The binder covers a mixed surface on an endonuclease from Bacteriovoracales: the exposed side of a β-sheet, the helices beside it and the C-terminal tail. Hydrophobic side chains run through the middle of this patch, with charged ones around the rim.

Target sequence: MNWYVYVILTTKGKLYTGISTDPERRFVEHLCDSKKGAKYFRTDSPVMIVHLEEFETMSEALKREIAIKKWPASKKRGLIPPEIN

Starting binder, a three-helix minibinder: EETEAEYIKELQKAPFRIQKRLVKKSKVDSKEFFRLLRKVIKLHREAMEEEEDEGNEEKAKKRWKEFTKLLKKLSKILKKIVKEREAQEEAAQ

Predicted starting complex, target first:
Amino acid sequence: MNWYVYVILTTKGKLYTGISTDPERRFVEHLCDSKKGAKYFRTDSPVMIVHLEEFETMSEALKREIAIKKWPASKKRGLIPPEIN
Amino acid sequence: EETEAEYIKELQKAPFRIQKRLVKKSKVDSKEFFRLLRKVIKLHREAMEEEEDEGNEEKAKKRWKEFTKLLKKLSKILKKIVKEREAQEEAAQ
């Protein structure tokens, strides 16, 4: 079972960082299920995952999550792609 | 730093696969979603470029406002698509 660090672009233009074994299910929970989704999403909504990294262990994913949360806002914005096809 | 940037660029492909799966069953709403998403991404790039240029702060502020306005619209389309998907699955039982 693999762990993922994900970063979500929100309707307020923020970048929310989390970890999960199933980022797609977690995204839907944040979007549509106020009881299962993170409390942050009671006043904001997810729009898309802009970053995803896979790890073998929860500990590795947690370490990466902490590192990304320490990034300045300008560095986090670089996770949003400059264009899509 | 350059190696990390190249690594992050390659990782950006996987989130689009997730987004495509989320909107797959609603062809009409999926087309509109990706049309607006492309516009949002372009606005983000333009606003960042304008923030870097002196004399463009007010233009960047206007682009950030449009950016967040479109993000709200994208979220509404996503919620509609997911609710429709849940209803279709329930009716198919």

All structures and binding outcomes here are computer predictions, not measurements. Each mutant carries substitutions in the binder and is compared with the baseline, the best design so far.

The first mutant, E1K with L37I, is flagged as a possible no-op for predicted affinity. Binder position 1 makes no lasting contact with either charge. In helix 2, binder Leu37 touches target Met48 and Ile84, whereas the β-branched Ile37 reaches only Met48. That second contact seems dispensable.

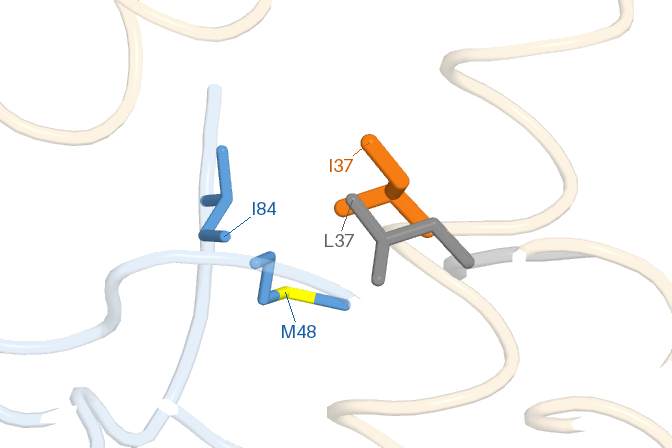
L37I beside target Met48 and Ile84, with the old side chain gray, the new one orange and target residues blue. Dashes in these pictures mark polar contacts in a single prediction; the discussion ignores those that don't recur across predictions.

F33H and L71M come next, and the predicted outcome for binding is essentially no change. Binder Phe33 only grazes target Val47, and histidine loses even that. In helix 3, Met71 covers target Leu9, Thr11 and Val47 as Leu71 does, suggesting that either aliphatic side chain suits this patch.

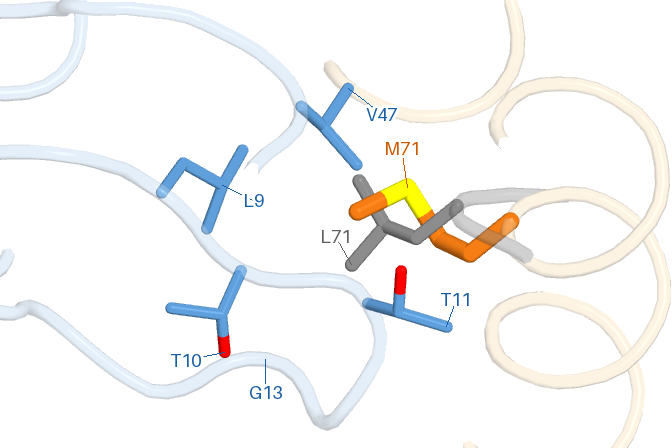
L71M with target Leu9, Thr10, Thr11, Gly13 and Val47.

With R38S and I41A, the binder is expected to bind much as before. Both face the target's tail. Ser38 hydrogen-bonds to the backbone of target Ile84, replacing the arginine's packing and its bond to the Asn85 backbone. Ala41 gives up target Pro81 and Pro82 but retains Glu83 and Ile84, so bulk seems optional here.

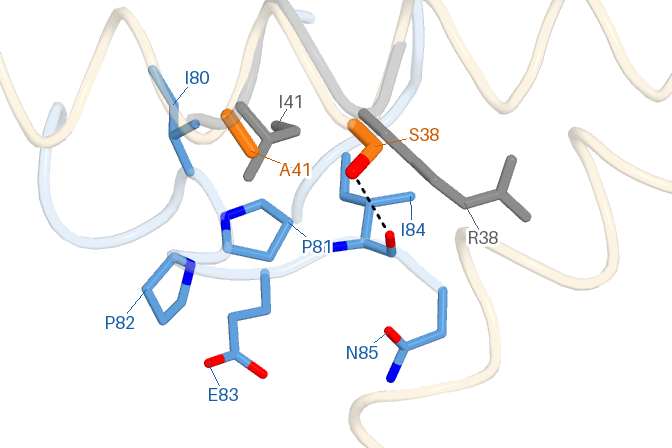
I41A and R38S along the target's tail, Ile80 to Asn85.

P15V, R45Q and E51K together register as probably neutral for predicted affinity. Binder Val15 lies on the same target strand as the proline, Ile49 to Leu52. Gln45 rests against target Pro82 without the arginine's backbone hydrogen bond, and Lys51 loses the salt bridge to target Arg77. Neither polar link appears essential.

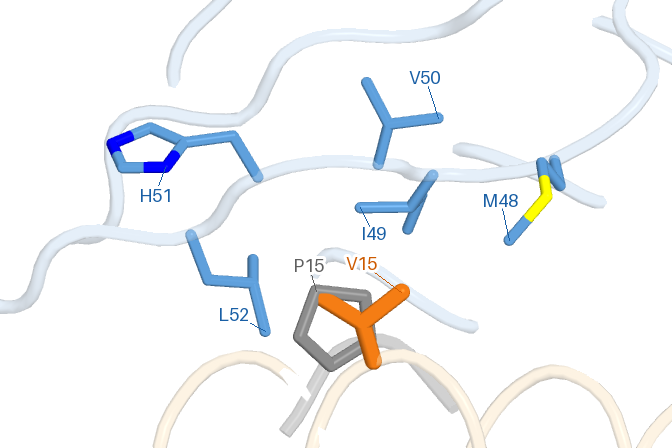
P15V against target Met48 to Leu52.

The binder next receives Q12E and L37N, and computed binding stays about level. Binder position 12 lets go of target Pro81. Asn37, like isoleucine earlier, keeps target Met48 and loses Ile84, so even a polar side chain appears tolerated there.

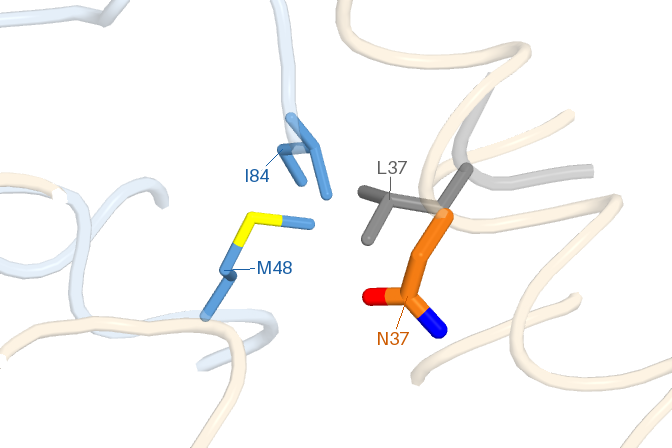
L37N near target Met48 and Ile84.

With E10R, I41L and R45N, the model suggests that the binder holds the target more avidly. Binder Glu10 has no stable partner, but Arg10 forms a salt bridge with target Glu54, and binder Tyr7 and Leu11 settle against that same glutamate. Leu41 keeps target Glu83 and Ile84 while releasing the two prolines. Asn45 preserves the hydrogen bond to the target's Pro82 backbone and adds packing. Replacing a like charge with an opposite one plausibly anchors helix 1, though no substitution is tested alone. This mutant becomes the baseline.

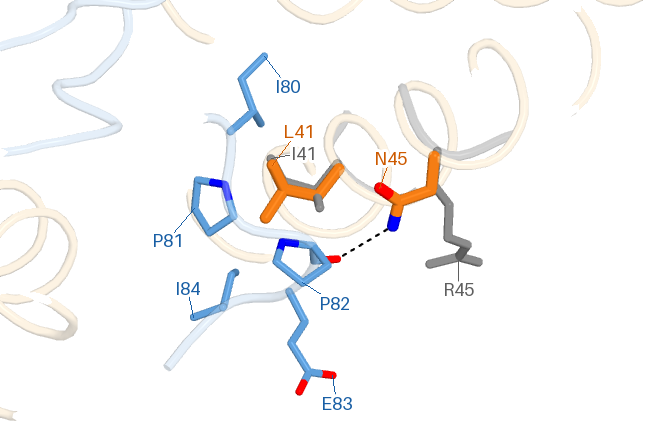
I41L and R45N beside target Ile80 to Ile84.

R10Y with K20R raises a flag for a possible loss of predicted affinity. Uncharged Tyr10 cannot make the salt bridge, and binder Tyr7 and Leu11 also stop packing against target Glu54. Arg20, replacing a lysine with no firm contact, merely brushes the target's tail. The lost anchor is the likelier cause.

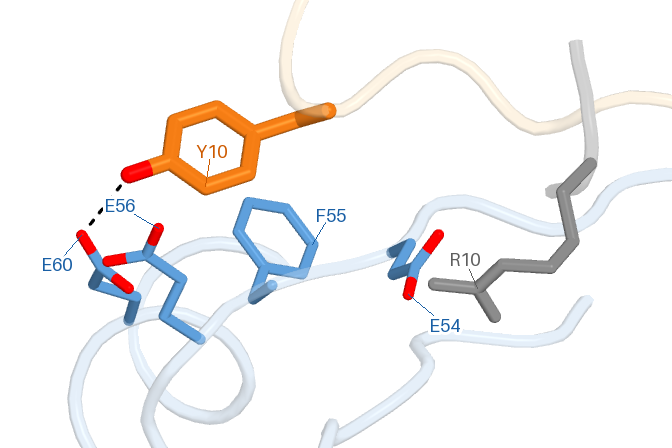
R10Y near target Glu54, Phe55, Glu56 and Glu60, with the old binder overlaid on the new pose.

Y7F, K20Y and S30A are introduced, and the modelled outcome is a decline in binding. Binder positions 20 and 30 stay clear of the target. Phe7 lacks the hydroxyl with which tyrosine can hydrogen-bond to target Glu54, and it loses contact. Binder Arg10's salt bridge goes too, hinting that these neighbors support each other.

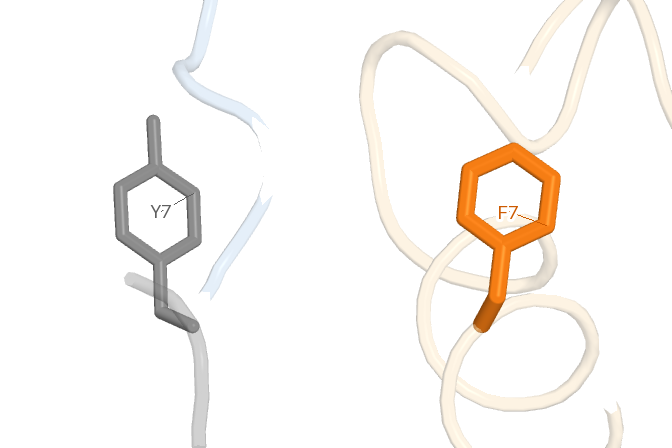
Y7F, with the old binder overlaid on the new pose and no target residue near enough to draw.

With Y7F, Q19I and L22I, the binder is predicted to bind less avidly. Binder Phe7 and Arg10 abandon target Glu54 for Ile84. Ile19 touches target Phe27 and Met48 but cannot reproduce the glutamine's hydrogen bond to the Val47 backbone. Ile22 keeps the leucine's partners, target Glu24 and Phe27. Either missing set of polar contacts could explain the decline.

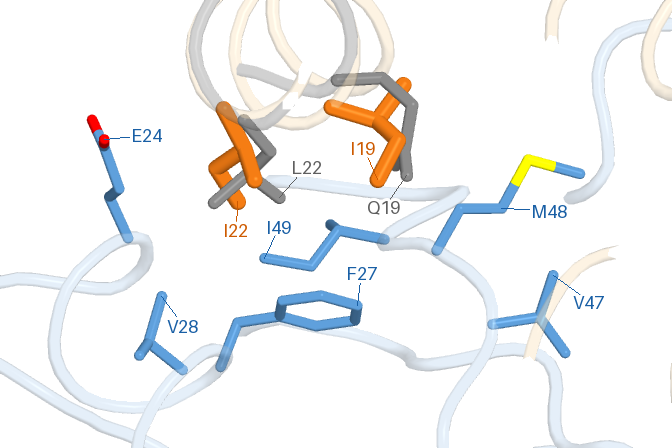
Q19I and L22I among target Glu24, Phe27, Val28 and Val47 to Ile49.

R10E with L22R is flagged for a large predicted loss of affinity. The model cannot place this binder reliably, so its contacts are unknown. Glu10 may be repelled by target Glu54, but the starting design docks with that same residue. Suspicion therefore also falls on Arg22, which puts a charge where leucine covers target Phe27.

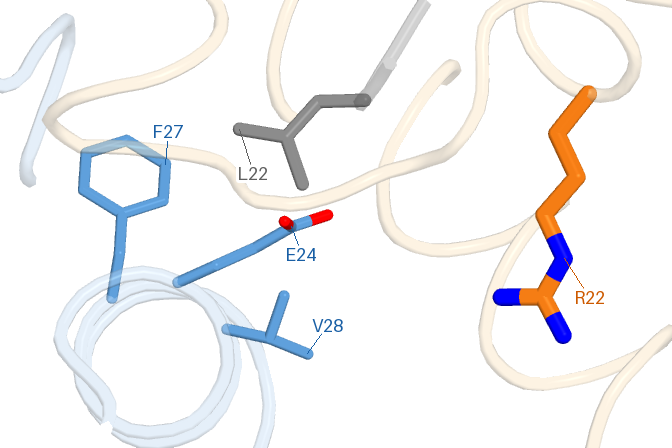
L22R near target Glu24, Phe27 and Val28, with the mutant overlaid on the baseline's pose.

Q19W and K72S are made, and computed binding weakens. Binder position 72 skims target Thr11 either way. Trp19 keeps target Met48, adds Ile49 and moves its backbone hydrogen bond from Val47 to Ile49. Binder Leu11 shifts to target His51 and Glu53 as the Glu54 cluster comes apart, perhaps because the large ring displaces helix 1.

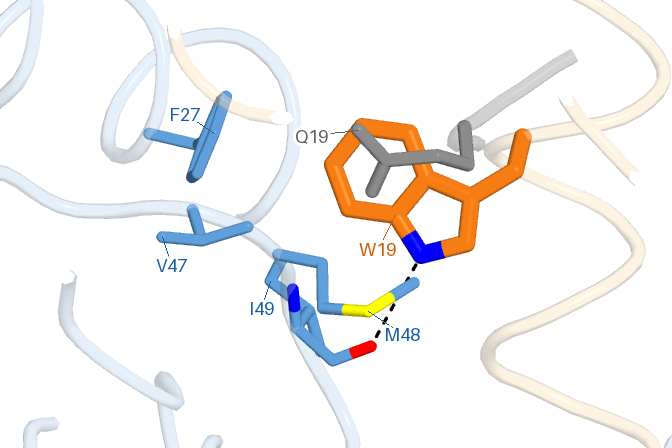
Q19W with target Phe27, Val47, Met48 and Ile49.

With F16D, L37M and L74M, the binder is expected to hold on less tightly. The methionines retain the leucines' contacts, Met37 with target Met48 and Ile84, and Met74 with target Val47. Binder Phe16 nestles among target Met48, Pro81, Ile84 and Asn85, whereas Asp16 hardly reaches the last two. A short, charged side chain probably suits this greasy hollow poorly, and the contacts with target Glu54 also disappear.

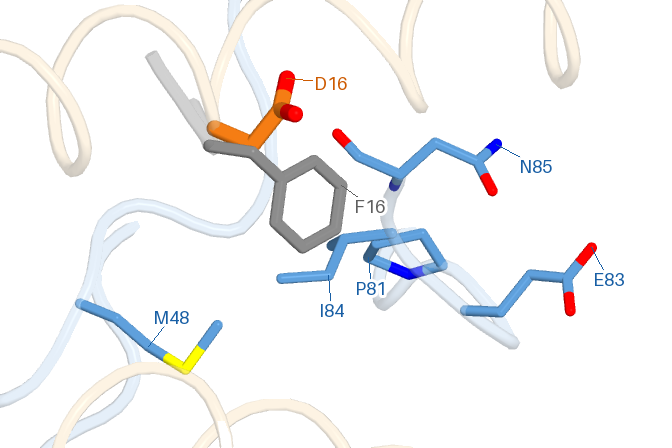
F16D facing target Met48, Pro81, Glu83, Ile84 and Asn85.

R21E with E51R looks like a no-op for predicted affinity. The two charge reversals remove the binder's salt bridges to target Glu24 and Arg77, although Glu21 still touches Glu24. The cluster around target Glu54 is lost as well, while binder Leu11, Pro15 and Phe16 find additional neighbors. The contacts do not explain the level result, which cautions against treating Glu54 as the whole story.

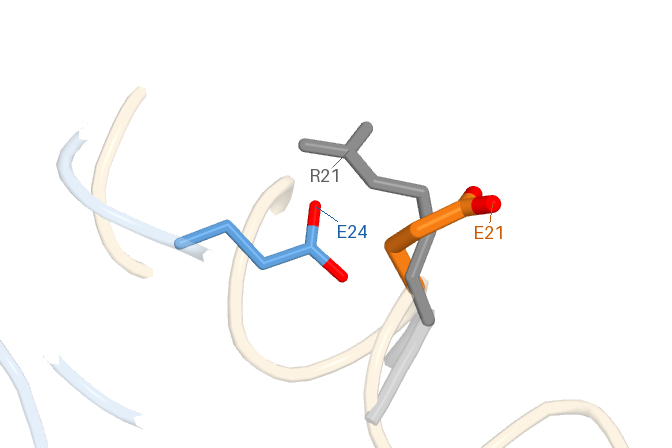
R21E beside target Glu24.

R38K and V82M are made, and the predicted outcome for binding is an improvement. Binder Lys38 leans on target Ile84 as the arginine does. Met82 keeps target Leu31 and Cys32 but drops the valine's contact with Val28. Elsewhere on helix 3, binder Lys72 and Ser75 now meet target Thr11, the serine through a hydrogen bond. The flexible methionine may let this helix seat better, but its effect cannot be separated from the lysine's. This mutant is the new baseline.

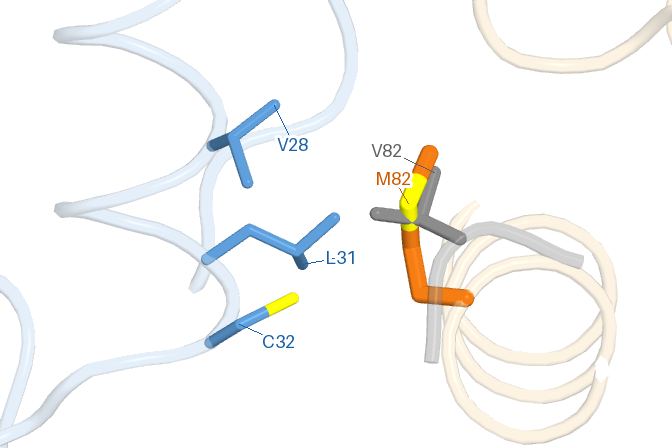
V82M against target Val28, Leu31 and Cys32.

With F16Y, F34M and V40M, modelled binding becomes less avid. Binder Tyr16 gains a hydrogen bond to the target's Pro82 backbone but loses Asn85. Met34 gives up a faint touch on target Ile84, while Met40 turns a marginal contact with target Leu9 into real packing. Binder Leu11 and Leu37 slip off target Glu54 and Ile84, respectively. The added contacts may come at the expense of overall fit.

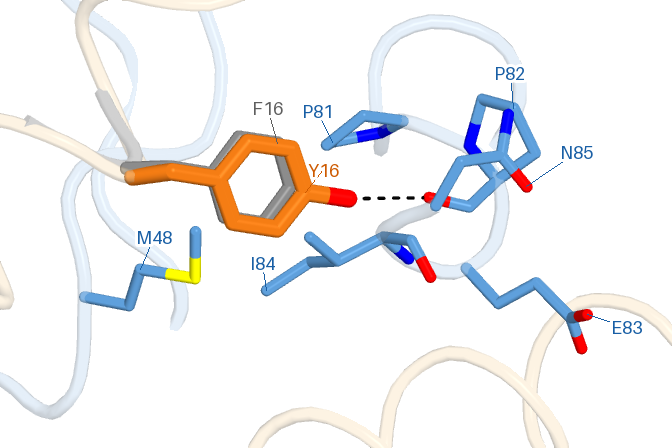
F16Y with target Met48 and Pro81 to Asn85.

L22I with W64F is flagged as likely neutral for predicted affinity. Binder Ile22 again preserves the contacts with target Glu24 and Phe27. Trp64 lies against target Arg77, but the smaller Phe64 leaves it and only grazes target Lys12, apparently at little cost.

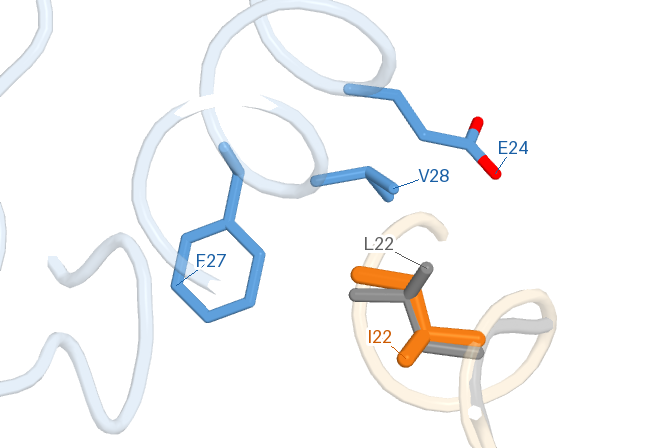
L22I beside target Glu24, Phe27 and Val28.

T3S is paired with L22I, and computed binding is about unchanged. Binder position 3 is off the interface with either residue, and Ile22 keeps the leucine's target partners. This suggests that L22I contributed little to the earlier decline alongside Y7F and Q19I.

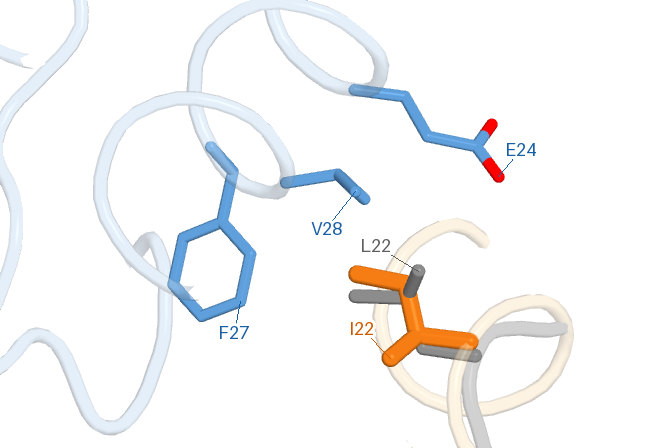
L22I in the T3S mutant, with target Glu24, Phe27 and Val28.

The best design overall carries E10R, I41L and R45N together with R38K and V82M. It is predicted to bind far better than the starting design, with a confidently modelled interface.

Final sequence: EETEAEYIKRLQKAPFRIQKRLVKKSKVDSKEFFRLLKKVLKLHNEAMEEEEDEGNEEKAKKRWKEFTKLLKKLSKILKKIMKEREAQEEAAQ

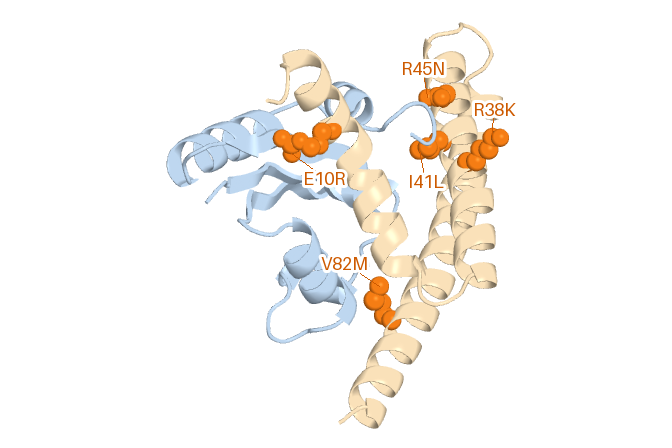
The final complex, with the target pale blue, the binder pale orange and side chains that differ from the start as orange spheres.

For this target, the predictions favor a hydrophobic center with well-placed polar contacts around it. On binder helix 1, they favor Tyr7 and Arg10 engaging target Glu54, supported by Leu11. They also favor phenylalanine at 16 between target Met48 and the tail, glutamine at 19 bonding to the target backbone, and leucine or isoleucine at 22 over target Phe27. On helix 3, the favored design uses aliphatic side chains at 71, 74, 78 and 82 to cover target Leu9, Val47, Phe27 and Leu31, with Ser75 bonding to target Thr11. Helix 2 follows the target's tail with Lys38, Leu41 and Asn45, and tolerates considerable variety.

The substitutions to avoid, each seen only in combination, are those that remove the hydroxyl at binder position 7 or the positive charge at 10, put a charge at 16 or 22, add a hydroxyl at 16, or replace Gln19 with a hydrophobic residue. The salt bridges to target Glu24 and Arg77 appear to matter little for predicted binding.